A nanobody against the flavoprotein NrdI

An arginine stood out at this site, projecting from a target helix toward an aromatic ring and acidic side chains on the binder. The target was NrdI, the class Ib ribonucleoside-diphosphate reductase assembly flavoprotein from Bacillota, and the binder was a nanobody. All structures and outcomes here came from prediction rather than measurement, and real binding may differ.

The target sequence: MIKRRDENMLVVFYSETGNVATFVEKTGLETFEVVTGDETIDQPFVVVTPTTGDGEAPYELTLFLDEHKDYIRGVAASGDLAWGDSYGAAARVIAEEYDVPVIHVFELEGTDEDVTTFVDAVKAL

The starting nanobody: DVQLVESGGGSVQAGGSLRLSCAASGKTFVIKTRGWFRQAPGKEREGVAAGNTDDGRTYYADSVKGRFTVSLDNAENTVYLQMNSLKPEDTALYYCAAGLVAFDDFYTRTDYAYWGQGTQVTVSS

The two are predicted to dock like this:
Amino acid sequence: MIKRRDENMLVVFYSETGNVATFVEKTGLETFEVVTGDETIDQPFVVVTPTTGDGEAPYELTLFLDEHKDYIRGVAASGDLAWGDSYGAAARVIAEEYDVPVIHVFELEGTDEDVTTFVDAVKAL
Amino acid sequence: DVQLVESGGGSVQAGGSLRLSCAASGKTFVIKTRGWFRQAPGKEREGVAAGNTDDGRTYYADSVKGRFTVSLDNAENTVYLQMNSLKPEDTALYYCAAGLVAFDDFYTRTDYAYWGQGTQVTVSS
Repeated sequence: MIKRRDENMLVVFYSETGNVATFVEKTGLETFEVVTGDETIDQPFVVVTPTTGDGEAPYELTLFLDEHKDYIRGVAASGDLAWGDSYGAAARVIAEEYDVPVIHVFELEGTDEDVTTFVDAVKAL
Repeated sequence: DVQLVESGGGSVQAGGSLRLSCAASGKTFVIKTRGWFRQAPGKEREGVAAGNTDDGRTYYADSVKGRFTVSLDNAENTVYLQMNSLKPEDTALYYCAAGLVAFDDFYTRTDYAYWGQGTQVTVSS
């Protein structure tokens, strides 16, 4: 695997059930987990979020993002088709709130194709 | 790394026709949606038309239904916008866009991760 040390985009994530954590680990990119929402960072990032039952992003993640608006470059979301209409909707919510693109939506922990597609999208940003 | 290049803009009289093209290059296999947006001076960018690359379904803004047709040539990685019965209010800078996720609606700007530079369409009375 070719490592691009000078182009590592940080992947900020929040994980409730472990699905997002598993996905971002598979990417091989540098990650940062939001736990309380009062964490701080000083570099650009993409965000990967679970989707709650109402199609929203987790509260702690929104606290973090509100303090880091200028660093957000894109958003991906994990969803669960068993929740129906809420599948992946948190990505669109964040994208509209912070004026950044939706770059990927995947189910649960994502497939290997999901990982490849996400990494390719991130590198194109 | 997806790049989009529009062409086919120009000046026409009301009632005339133009055909816009948007060629995609790079990792085009990840594109799920091809869209057209426009922006007139002093106005916000608005969705015009879109096509889903997997099932070929197309979508149109009410203001252009029956006059504009989007078509996809997946073999050439190109989306077209055929604009007929043009009106002065169609005057705008037209952008093609590409999204990595297909949603049931098309007009949300942040659903699209890649954008062209735009091509001018001017319709005179």

Residues were numbered sequentially along each chain, not by an antibody scheme. The binder's CDR3 loop reached from that arginine, target R92, across target residues 99 to 105, while CDR1 met the helix carrying target D120. Every substitution was in the binder, and each mutant was compared with the parent sequence, meaning the best design so far.

1. V101W/F103D replaced a valine lying against target H104 and V105 and a phenylalanine resting on target R92. If both were introduced, binding was predicted to weaken greatly. The nanobody could no longer be placed reliably. Tryptophan may have crowded the target's strand, or the lost phenyl ring may have mattered.

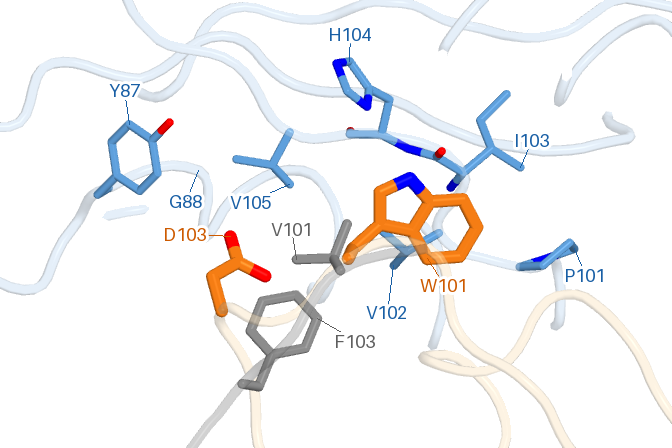
V101W/F103D laid onto the parent pose near target P101 to V105, with old side chains gray, new ones orange and target residues blue. These views use one predicted model apiece and draw its polar contacts as dashes; the text counts only contacts that most of the models share.

2. F29Y added a hydroxyl to a CDR1 ring that only grazed target D120. With it, the modelled association seemed to hold. The tyrosine formed a hydrogen bond to D120, apparently worth little here, and was not kept.

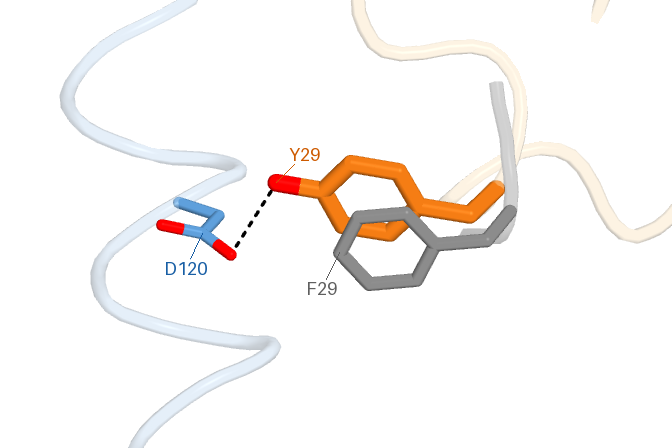
F29Y beside target D120.

3. D111E lengthened a CDR3 side chain that formed a salt bridge with target R92. According to the prediction, it made the binder far worse at holding the target. No dependable bound arrangement emerged. Since the charge was unchanged, this position probably required the shorter reach of aspartate.

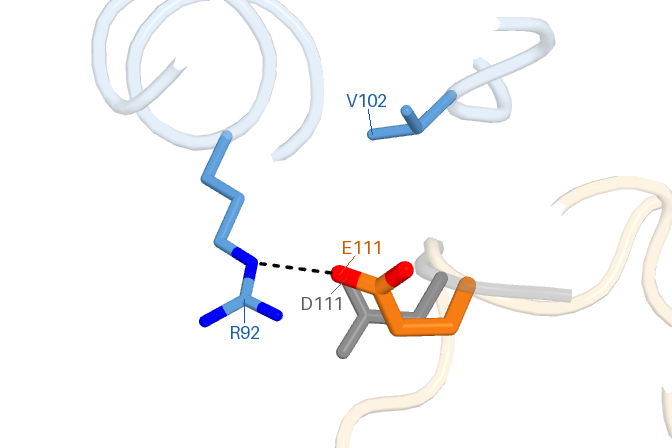
D111E with target R92 and V102.

4. V30M changed a CDR1 valine that leaned on target T117. It made computed binding essentially no different. The longer methionine lay against target D120 instead, perhaps an even exchange, and the parent sequence stayed.

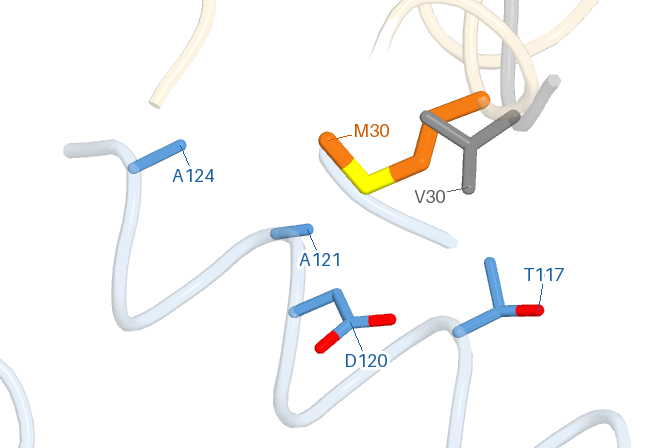
V30M near target T117, D120, A121 and A124.

5. F103N/T110M replaced the ring on target R92 and a threonine that nestled among target A95, D99 and V100, its backbone hydrogen-bonded to that of target V102. In this event, predicted affinity fell steeply, and the binder's placement became uncertain. Losing the ring or forcing methionine into a snug space could each have been responsible.

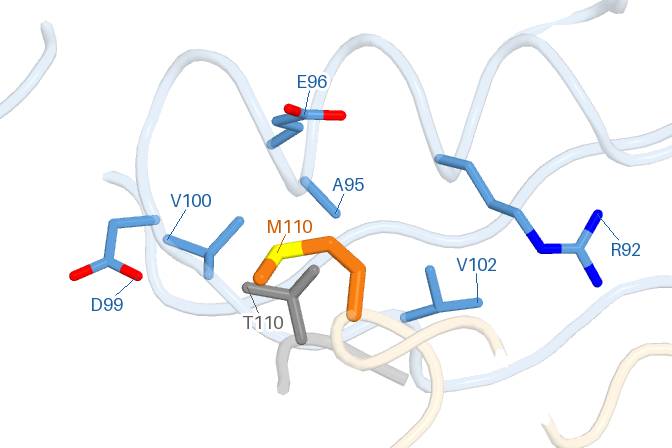
T110M among target A95, D99, V100 and V102.

6. L100I/D111T altered a CDR3 leucine touching target I103 and the aspartate paired with target R92. If these went in, binding was expected to weaken sharply. No trustworthy complex formed in the prediction. Threonine's lack of charge was the likelier cause, given the result with D111E, though isoleucine may have contributed.

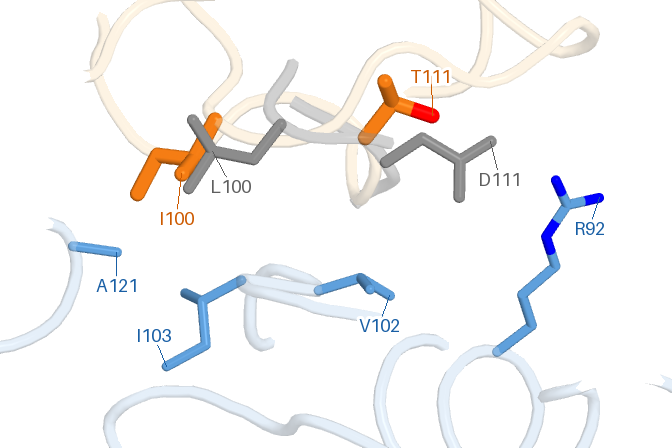
L100I/D111T with target R92, V102, I103 and A121.

7. Y114L replaced a tyrosine at the end of CDR3 that sat against target A124. With leucine, the modelled association seemed to improve, and this mutant became the parent sequence. Leucine merely brushed A124, while binder V101 gained contact with target I103. The smaller side chain may have let the loop settle more comfortably.

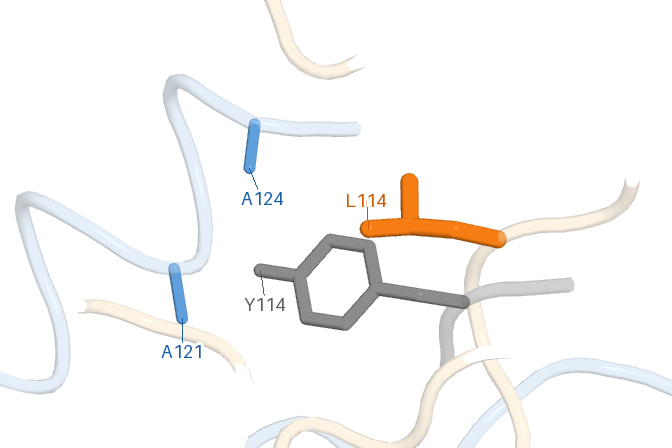
Y114L beside target A121 and A124.

8. V30M/T33M changed the CDR1 valine, which by now rested on target D120, and a threonine with no lasting target contact. According to the prediction, the pair made the binder better at holding the target, and both were carried forward. Binder M30 spanned target D120 and A121, while M33 stayed off the interface. Binder K27 gained a salt bridge to target D120 and L114 closed on target A124, although binder F29 eased off D120 and V101 off target I103. Better coverage of the helix may have helped, but neither substitution was tested alone in this parent.

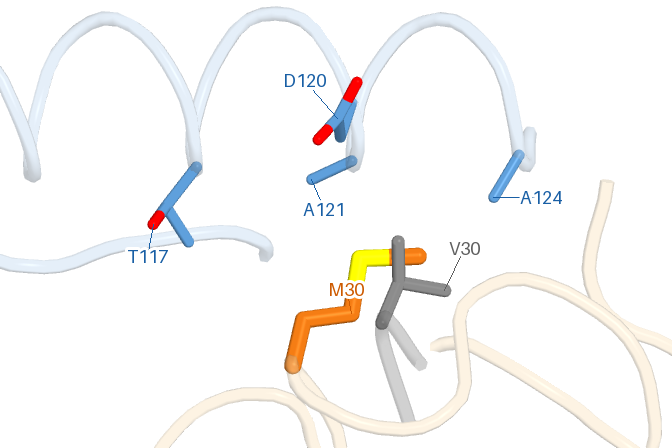
V30M against target T117, D120, A121 and A124.

9. V101F/T110Q enlarged both the valine on target H104 and V105 and the threonine among target A95, D99 and V100. This made predicted binding much weaker, leaving no credible docked position. As with earlier enlargements at these sites, crowding was plausible, but the blame could not be divided.

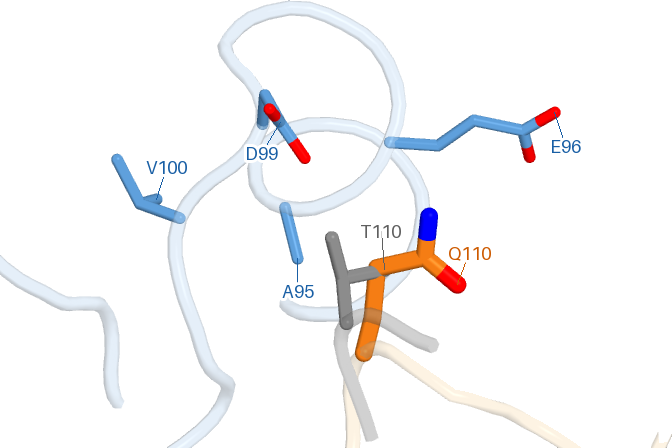
T110Q with target A95, E96, D99 and V100.

10. D104S removed a CDR3 charge at the fringe of target R92. In this case, expected affinity stayed put, as did the parent sequence. Serine made no persistent contact, suggesting that this aspartate had contributed little.

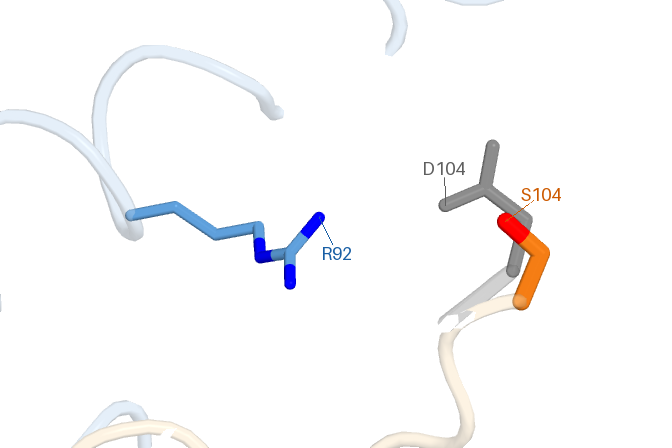
D104S near target R92.

11. A113M extended a CDR3 alanine that touched target P101. If it was introduced, binding was predicted to stay about the same, and it was not retained. Methionine reached target P101, I103, A124 and L125, but binder M30, L100 and L114 lost contact with target A121, I103 and A124, respectively. The gains and losses probably cancelled.

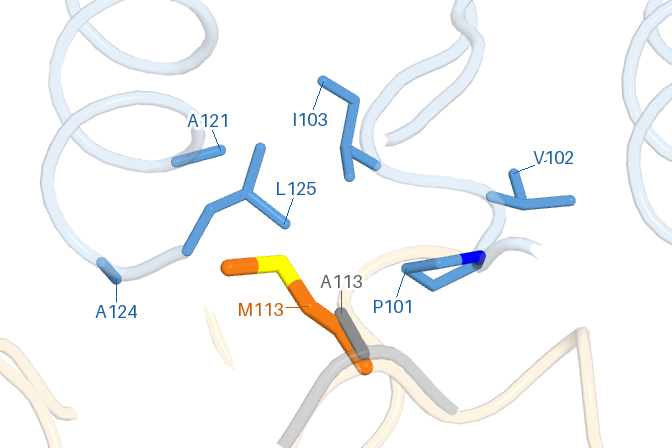
A113M among target P101, I103, A124 and L125.

12. L100V/D111S shortened the leucine on target I103 and A121 and replaced the aspartate bridging to target R92. With both, the modelled association seemed to deteriorate badly. Serine lost the bridge, and valine only skimmed target I103, H104 and T117. Binder M30 shifted, binder A113 and L114 lost their contacts, and binder D105 came near the like-charged target E96. The loop had probably lost its anchoring, through either change or both.

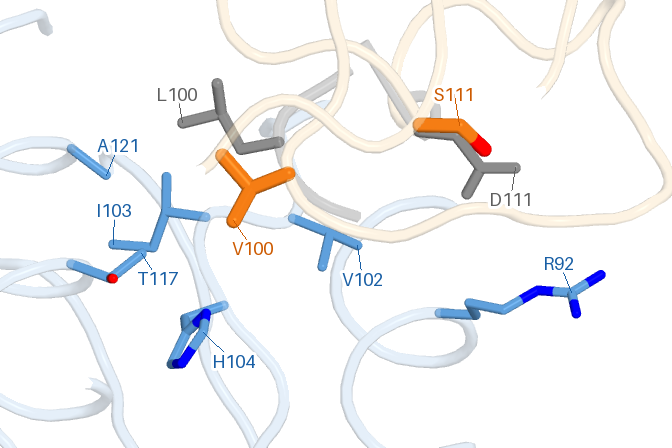
L100V/D111S with target R92, I103, H104, T117 and A121.

13. F29Y returned in the newer parent sequence, where the ring again made only glancing contact with target D120. According to the prediction, it made the binder better at holding the target, and it was kept. Tyrosine now pressed against D120 as well as hydrogen-bonding to it, and the binder's framework V2 reached target A124. The intervening substitutions may have positioned the ring more favorably.

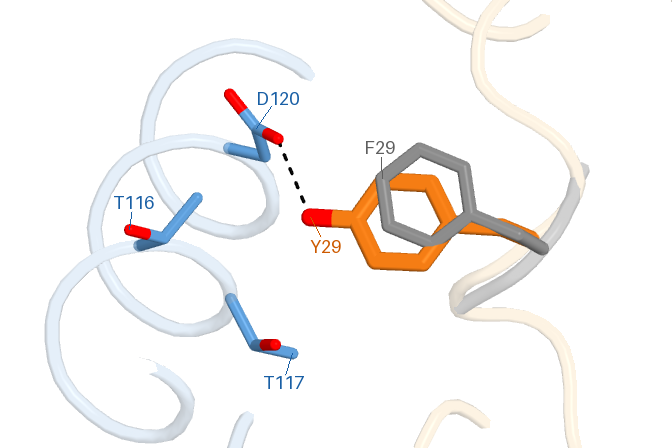
F29Y near target T116, T117 and D120.

14. V101A trimmed the valine lying across target V102, H104 and V105. It made computed binding about the same and was not adopted. Alanine kept only target V105, which binder F103 now also touched, perhaps compensating, while binder V2 left target A124.

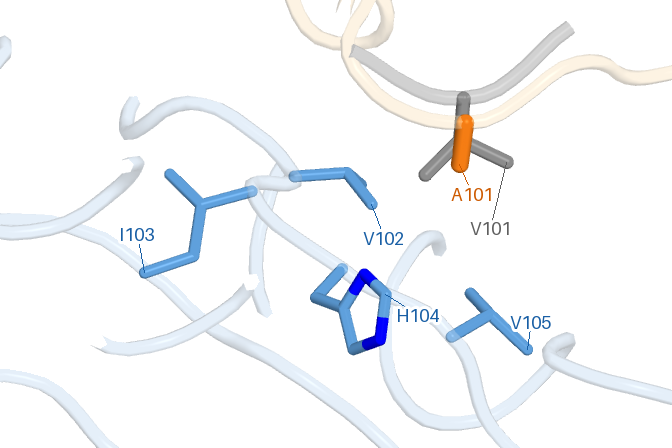
V101A along target V102 to V105.

15. L100I/T110G changed the leucine on target I103 and A121 and removed the side chain tucked among target A95, D99 and V100. In that event, predicted affinity dropped a long way. Isoleucine preserved the leucine's contacts, whereas glycine kept only the backbone hydrogen bond to target V102, and binder V101 lost touch with that residue. This pointed to lost threonine packing or a floppier loop, although T110G was not tested alone.

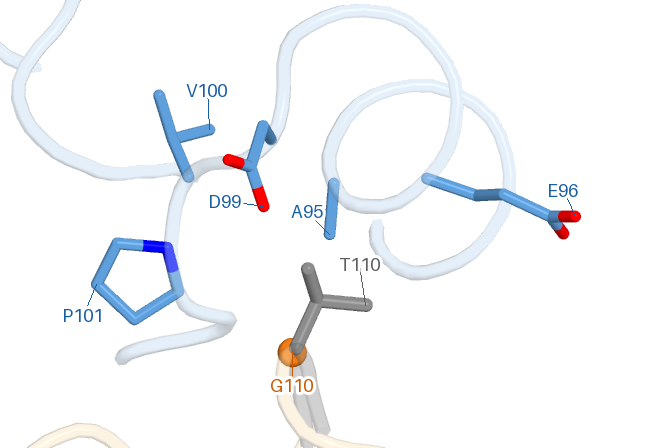
T110G near target A95, D99, V100 and P101.

16. K27S replaced the CDR1 lysine that lay along target D120 and formed a salt bridge with it. If serine was introduced, binding was expected to stay about the same, so the parent sequence stood. Serine had no stable target contact. The bridge may have been too exposed to water to count for much.

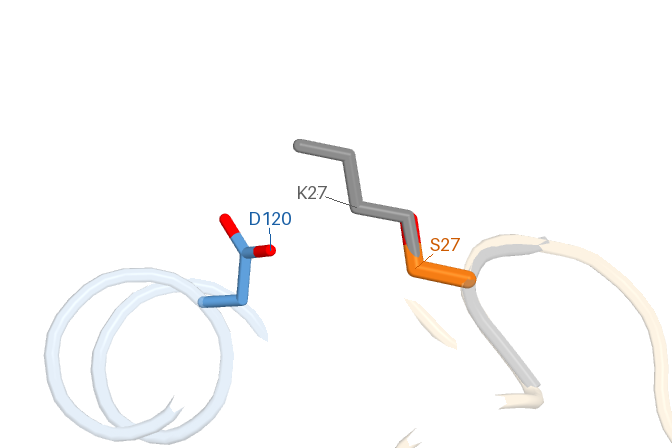
K27S beside target D120.

The best design was therefore mutant 13, carrying F29Y/V30M/T33M/Y114L, and it was predicted to bind far better than the starting nanobody.

Its sequence: DVQLVESGGGSVQAGGSLRLSCAASGKTYMIKMRGWFRQAPGKEREGVAAGNTDDGRTYYADSVKGRFTVSLDNAENTVYLQMNSLKPEDTALYYCAAGLVAFDDFYTRTDYALWGQGTQVTVSS

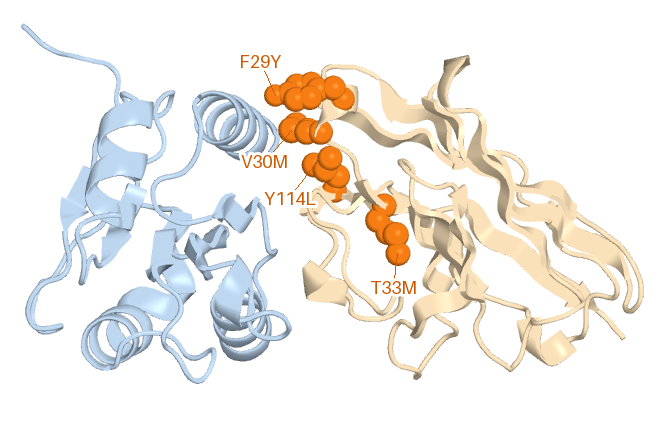
The final complex, with the target pale blue, the binder pale orange and the side chains that differ from the start as orange spheres.

So what did this target want? The predictions favored a closely fitted CDR3, most clearly an aspartate at binder position 111 facing target R92, where even glutamate fared badly. They also favored keeping binder T110, compact and backbone-bonded to target V102, the aliphatic L100 on target I103 and A121, and the aromatic F103 on target R92, although these were only ever changed in pairs. Binder D105 and R109 formed salt bridges with target R92 and D99, respectively, but went untested. Binder position 101 accepted small hydrophobic residues, valine or alanine.

The predicted gains came along the target helix bearing D120, A121 and A124, with leucine at binder position 114, methionine at 30 accompanied by methionine at 33, and then tyrosine at 29. The binder's charges at 27 and 104 seemed dispensable, and extra bulk at 113 only traded contacts. The designs to avoid, by these predictions, were those that replaced binder D111, or made paired changes that resized T110, enlarged V101 or removed the ring of F103.